# Point mutations in a minibinder against a TfoX N-terminal domain-containing protein

Target, a TfoX N-terminal domain-containing protein from Maricaulaceae (possibly a single domain of it): MAYDPDLVDRMEAALVALGQRPERRRMFGGIALMIGGNMSFGTSRDELHVRVGPDQYVAALAKPGAREMDLTGRVMTGWVTVDGPSDLDDEALSAWAKMTTDFVTTLPVK

Starting minibinder, 83 residues: MEKELIKKIIKLIDRYVKNGEDLEKNLEKFRKENNLSKEEFKELVLKAYIEYGRTTDLDEEEFDKLLDAQFPIYKVMEKIDKQ

Predicted complex (target, then binder):
Amino acid sequence: MAYDPDLVDRMEAALVALGQRPERRRMFGGIALMIGGNMSFGTSRDELHVRVGPDQYVAALAKPGAREMDLTGRVMTGWVTVDGPSDLDDEALSAWAKMTTDFVTTLPVK
Amino acid sequence: MEKELIKKIIKLIDRYVKNGEDLEKNLEKFRKENNLSKEEFKELVLKAYIEYGRTTDLDEEEFDKLLDAQFPIYKVMEKIDKQ
Repeated sequence: MAYDPDLVDRMEAALVALGQRPERRRMFGGIALMIGGNMSFGTSRDELHVRVGPDQYVAALAKPGAREMDLTGRVMTGWVTVDGPSDLDDEALSAWAKMTTDFVTTLPVK
Repeated sequence: MEKELIKKIIKLIDRYVKNGEDLEKNLEKFRKENNLSKEEFKELVLKAYIEYGRTTDLDEEEFDKLLDAQFPIYKVMEKIDKQ
């Protein structure tokens, strides 16, 4: 399905600016950026899906534009969805990149 | 017929999530055995993926594996698109 390639470029740049070496991986439903083999954030259609982990989850949900991510109708604790991510300015996108980096870099490298 | 095919794909996803069985290989075999078109296969896999995640009790690690399942599914779709 379609995703915004300019947004993916911005997402990648935000992770690189944080010192990460992300890999792009195509998925059935979109595209994800991997850090050490672990999903960080991804996008499909007009949504951004951000892995923030359990410790940051409540704070992430309180941010403007964030909502619970559901997978298949079930809420995914530790993930948030942001609608209209192409409209995020670079500061807002970088803030999401930092949150997912802070969690994902605590995970074992796959 | 559609319902039966969805149930079979759900079993393949479950074996990947629970047991690490090769989902890419099993889905390729399934598509060929059932003579599914590209569009039929994509639709059935999407329905099975959603139904599995909605109806199956999965712990956090198993949900992570269900997310990972999207990679081998994409690989099968990519191969089909090249045909």

The site on the target includes a stretch from R25 to G29, a loop running through L71, T72, G73, R74 and M76, and the strand residues M34, M39, R51 and W79. The binder meets it with helix 3, helix 4 and the loop between them. Each mutant is built on the best design so far, called the current lead, and compared with it. All structures are predictions, and every binding outcome is inferred from them without measurement.

## 1. Mutant L67K

Binder L67, in helix 4, packs against target L71, M76 and W79. With lysine here, predicted binding is weaker, and the starting design remains the current lead. The mutant has no reliably modelled pose, but a charged amine is probably a poor match for this nonpolar patch.

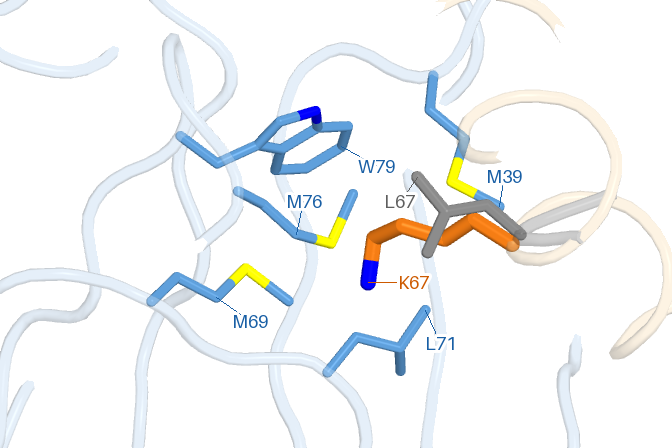
L67K near target M39, M69, L71, M76 and W79, with the old side chain in gray, the new one in orange and target residues in blue. Each close-up shows one of several predicted models, with close polar atoms joined by dashes; the text follows the consensus of the predictions, so the two can differ.

## 2. Mutant L66T

The neighboring helix 4 residue, L66, rests against target L71. Threonine is predicted to impair binding and is not kept. The complex cannot be modelled with confidence, so the cause is uncertain. In this background, a shorter, more polar side chain may cover target L71 less well.

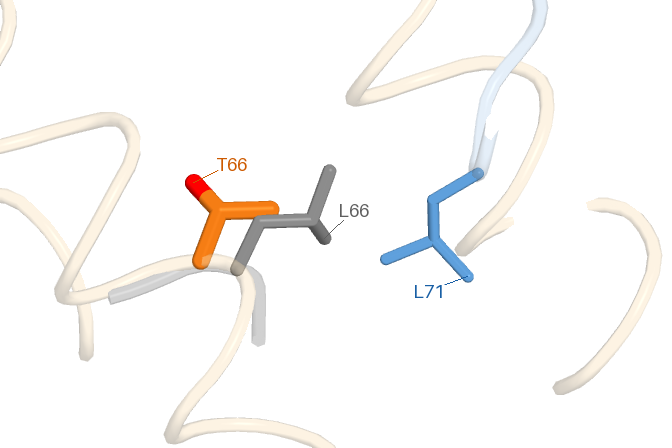
L66T beside target L71.

## 3. Mutant M1Q

The binder's first residue makes no consistent contact with the target. Predicted binding is essentially unchanged by M1Q, and the current lead stays. Glutamine likewise finds no steady partner. The backbone hydrogen bond from binder G53 to target T72 and the packing of binder F63 on target M76 both disappear, with no evident link to the mutation.

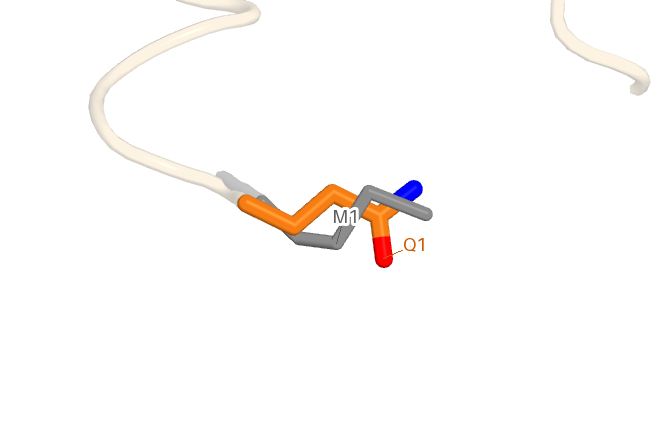
M1Q, with no target residue near enough to be drawn.

## 4. Mutant M77F

Binder M77, late in helix 4, lies against target F28. Phenylalanine is predicted to be tolerated, without displacing the current lead. The new ring has no stable contact with the target, and binder Y74 loses its packing on target M27. Direct contact from position 77 therefore seems dispensable, at least while the side chain stays nonpolar.

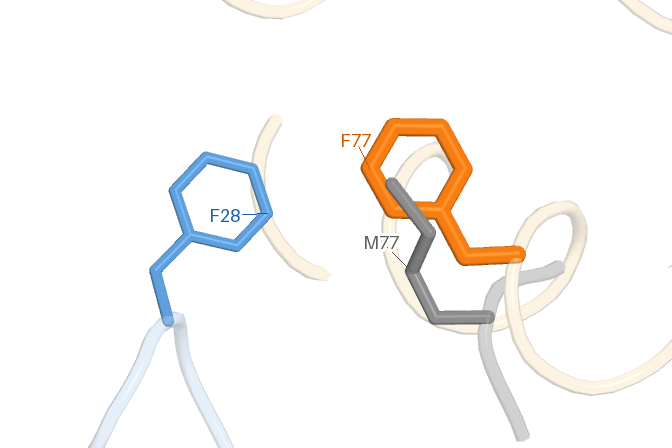
M77F beside target F28.

## 5. Mutant F63E

In helix 4, binder F63 packs on target R74 and M76. Predicted binding is much stronger with glutamate, and this mutant becomes the current lead. E63 still packs on both residues and adds a salt bridge to target R74, a charge pairing that probably drives the gain.

The surrounding interface also shifts. Binder I50, L58 and L66 gain packing on target G73, R74 and T72, respectively. Backbone hydrogen bonds from binder G53 to target T72 and from binder R54 to target R74 are lost, as is the packing of binder Q70 on target F28.

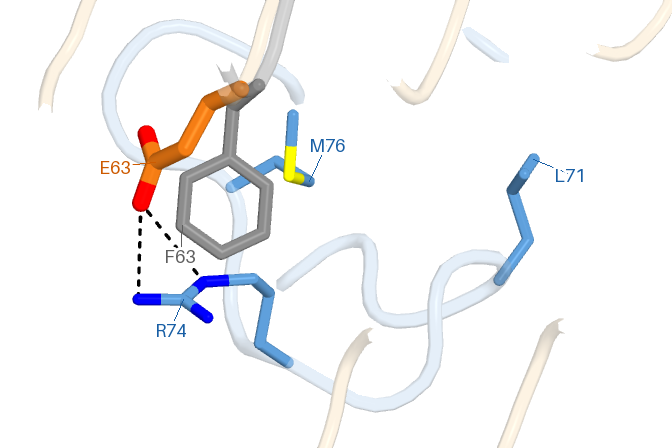
F63E with target L71, R74 and M76.

## 6. Mutant F71G

The ring of binder F71, in helix 4, sits among target R25, R26, M27, M34 and M39. Glycine is predicted to be severely damaging, so the F63E design is retained. G71 only grazes target R25, R26 and M27. Binder Y49 and Q70 gain packing on target F28, but the Q70 backbone bond to F28 is lost, along with the packing of binder L67 on target M76 and binder M77 on F28. Removing the ring probably vacates a major anchoring site, and glycine may also loosen the helix.

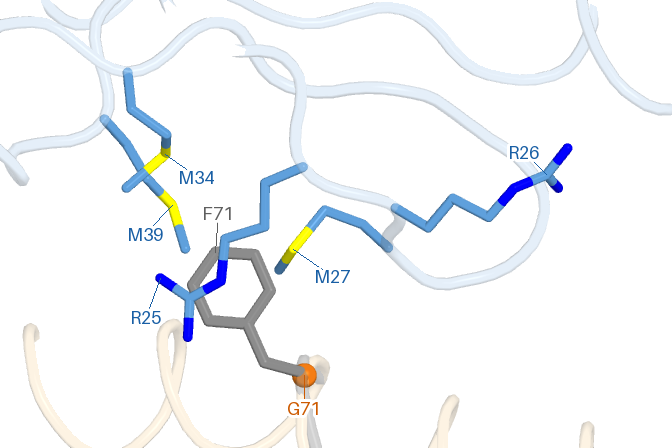
F71G among target R25, R26, M27, M34 and M39.

## 7. Mutant T56S

Binder T56, in the loop between helices 3 and 4, forms a backbone hydrogen bond with target R74. Serine makes little difference to predicted binding and is not adopted. The bond persists, suggesting that it does not need the threonine methyl group.

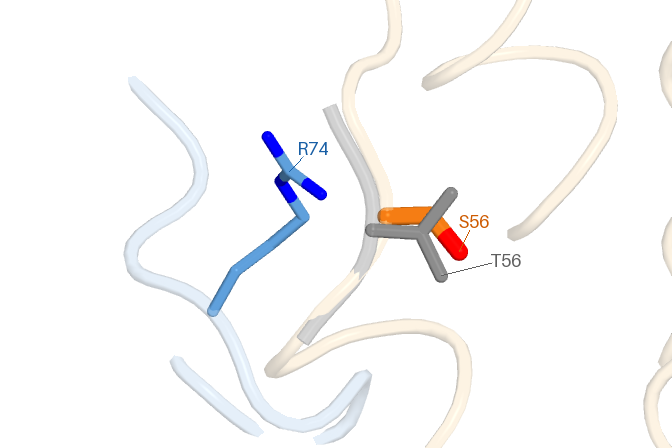
T56S beside target R74.

## 8. Mutant M77E

Binder M77 still contacts target F28 in the current lead. Replacing it with glutamate is predicted to impair binding greatly, and methionine stays. No dependable pose emerges. Because M77F lost its contact at little predicted cost, the likelier problem is a negative charge beside the aromatic ring.

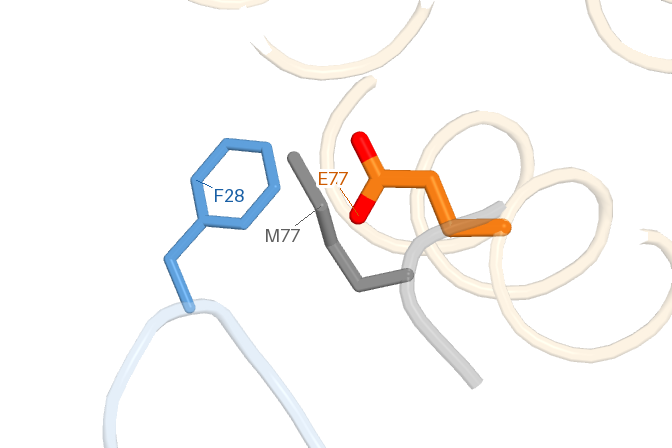
M77E beside target F28.

## 9. Mutant Q70R

Binder Q70, in helix 4, packs on target M27 and shares a backbone-to-backbone hydrogen bond with target F28. Arginine is predicted to be advantageous, making F63E+Q70R the current lead. R70 keeps those interactions, extends its packing to target F28 and L71, and hydrogen-bonds to the backbones of both. Its long stem and terminal donors appear well suited to bridging these two target loops.

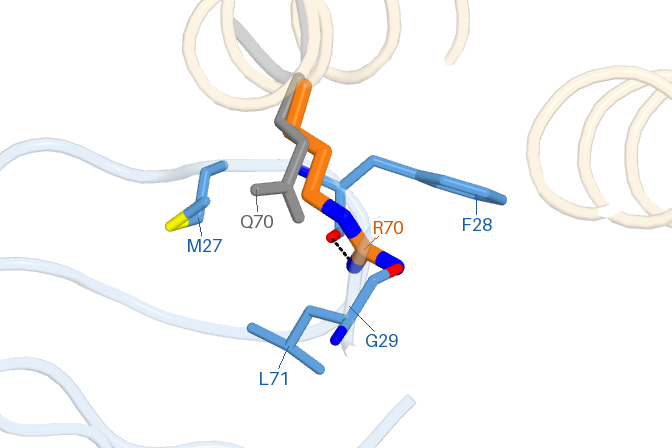
Q70R with target M27, F28, G29 and L71.

## 10. Mutant R70A

In the current lead, binder R70 touches target M27, F28 and L71. Shortening it to alanine gives weaker predicted binding, so arginine is kept. A70 retains only the M27 packing and the backbone-to-backbone bond with F28. This supports the inference that arginine contributes through its side chain's reach and hydrogen bonds.

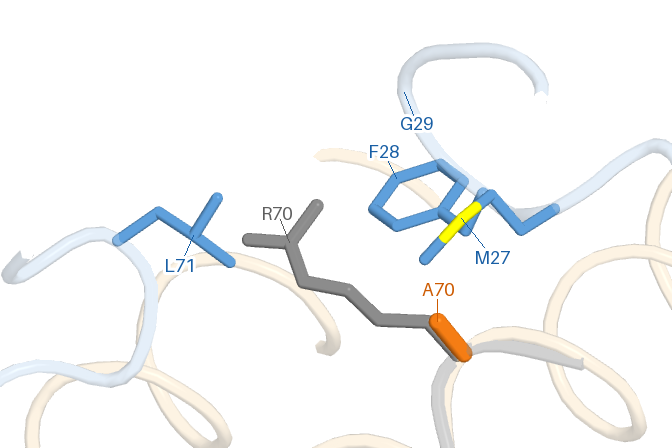
R70A with target M27, F28, G29 and L71.

## 11. Mutant F71L

This mutation places leucine where binder F71 meets target R25, R26, M27, M34 and M39. It is predicted to impair binding, and phenylalanine remains. The leucine packs only on target R25 and M27, while binder R70 loses its hydrogen bond to the backbone of target L71. Together with F71G, this suggests that the site needs a side chain large enough to reach target M34 and M39.

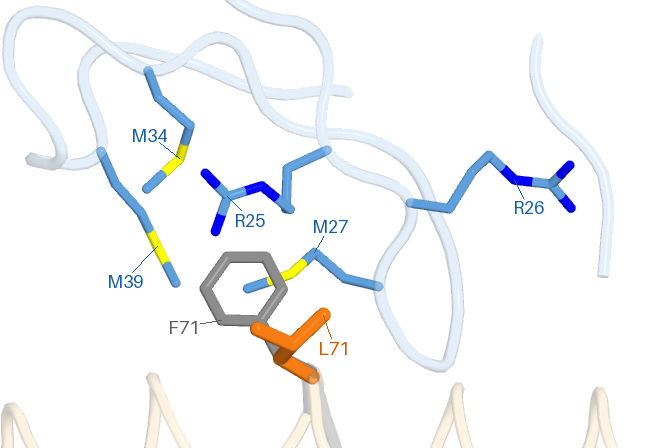
F71L among target R25, R26, M27, M34 and M39.

## 12. Mutant L46F

From helix 3, binder L46 leans on target F28. Predicted binding holds about level with phenylalanine, leaving the current lead in place. F46 packs on the same ring, so either nonpolar side chain seems adequate.

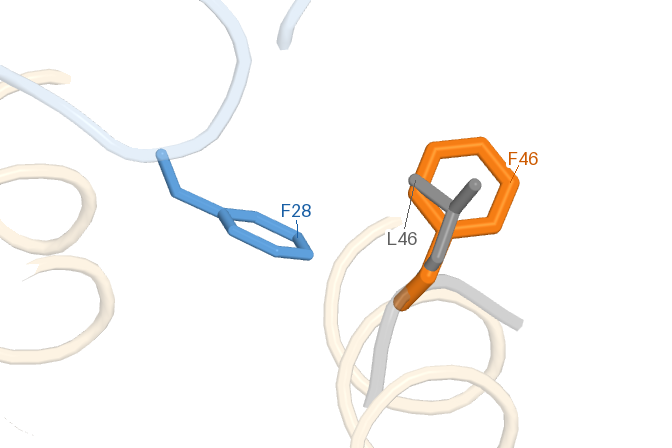
L46F beside target F28.

## 13. Mutant G53D

Binder G53, in helix 3, makes a backbone hydrogen bond to target R74 in the current lead. With aspartate, predicted binding is far weaker, and the mutation is dropped. The mutant cannot be placed confidently on the target. Glycine probably allows a close approach to the target loop that an added side chain obstructs, even one whose charge complements R74.

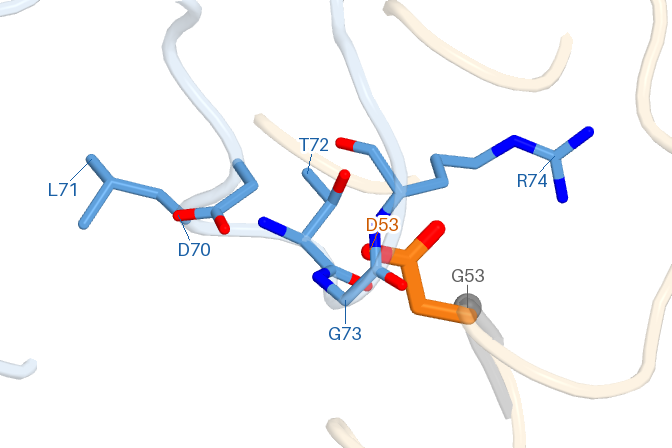
G53D laid onto the current lead's pose, with target D70, L71, T72, G73 and R74.

## 14. Mutant D68N

Binder D68, in helix 4, formed a salt bridge with target K110 at the start but now only brushes K110 and M39. Asparagine is predicted to be tolerated, and the current lead is unchanged. N68 makes the same marginal contacts, so the charge seems to matter little in this pose.

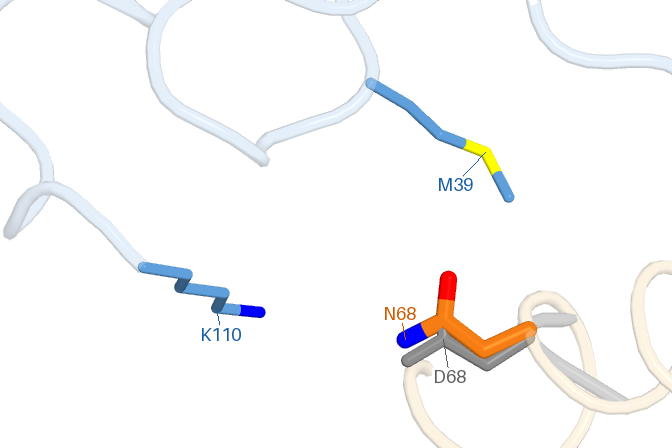
D68N near target M39 and K110.

## 15. Mutant I73Y

Binder I73, in helix 4, is another residue resting on target F28. Tyrosine is predicted to be highly damaging and is not carried forward. Without a trustworthy pose the reason is tentative, but the larger ring and its hydroxyl may not fit where the binder closes around F28.

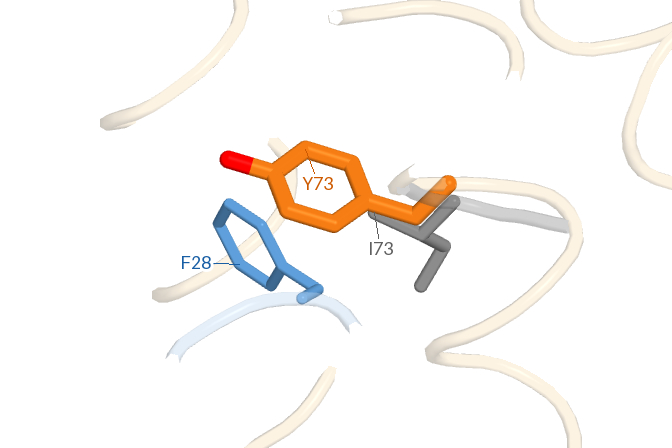
I73Y laid onto the current lead's pose, beside target F28.

## 16. Mutant Y74E

In helix 4, binder Y74 hydrogen-bonds to target R26 and packs on R26, M27 and F28. Glutamate leaves predicted binding about the same, so tyrosine is retained. E74 preserves the packing and forms a salt bridge with target R26, as does binder E78. These charge pairs may simply compensate for the lost ring and its hydrogen bond.

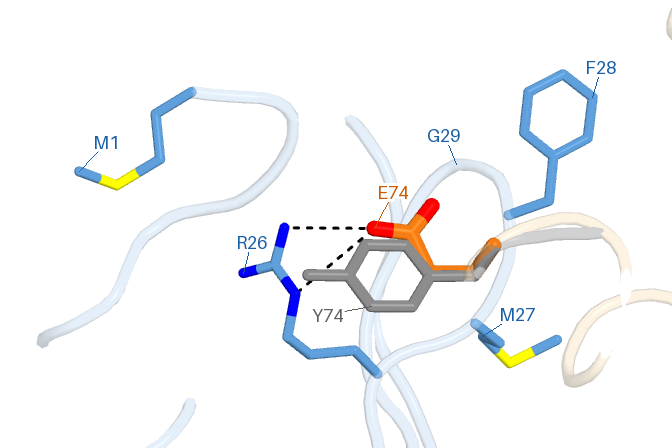
Y74E with target M1, R26, M27, F28 and G29.

## 17. Mutant L66T

This mutation is repeated in the F63E+Q70R background, where binder L66 packs on target T72. Here it is predicted to be tolerated, and the current lead stands. T66 keeps the T72 contact. The contrast with mutant 2 may reflect the change of partner from target L71 to T72, or extra support from binder E63 and R70.

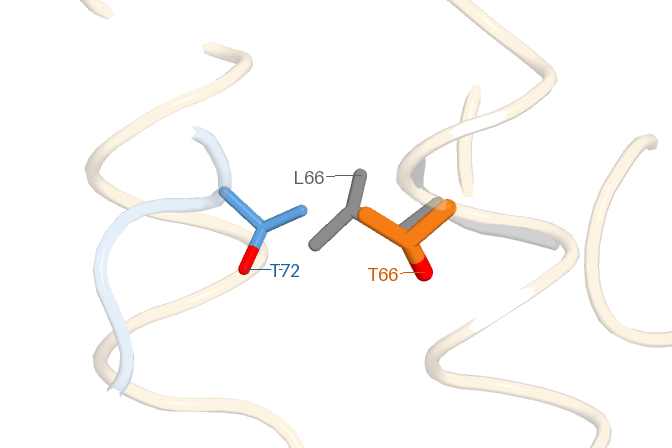
L66T beside target T72.

## Final design and preferences of the site

The best design overall is F63E+Q70R. Its interface is modelled with confidence, and its predicted binding is much stronger than that of the starting design.

Final sequence: MEKELIKKIIKLIDRYVKNGEDLEKNLEKFRKENNLSKEEFKELVLKAYIEYGRTTDLDEEEEDKLLDARFPIYKVMEKIDKQ

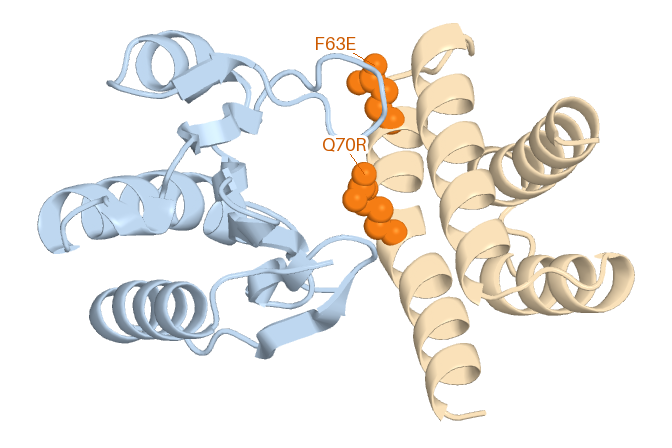
The final complex, with the target in pale blue, the binder in pale orange and the side chains that differ from the start as orange spheres.

The predictions favor an interface carried mainly by binder helix 4. Position 71 is best served by a large aromatic side chain spanning target R25 to M27, M34 and M39, and position 67 by a nonpolar one against target M76 and W79. Glutamate is favored at 63, where it pairs with target R74, and arginine at 70, where it reaches the backbones of target F28 and L71. Around target F28, the models favor nonpolar residues at binder positions 46, 73 and 77, with isoleucine preferred to tyrosine at 73. In helix 3, glycine at 53 appears to keep the binder close to the target's R74 loop.

Binder positions 1, 46, 56, 68 and 74 accept the substitutions tried, whereas tolerance at 66 depends on the background. The predictions argue against lysine at 67, glutamate at 77, aspartate at 53, tyrosine at 73 and smaller side chains at 70 or 71. Added charge is favored or tolerated where it finds a modelled partner on the target, and disfavored against the nonpolar patches.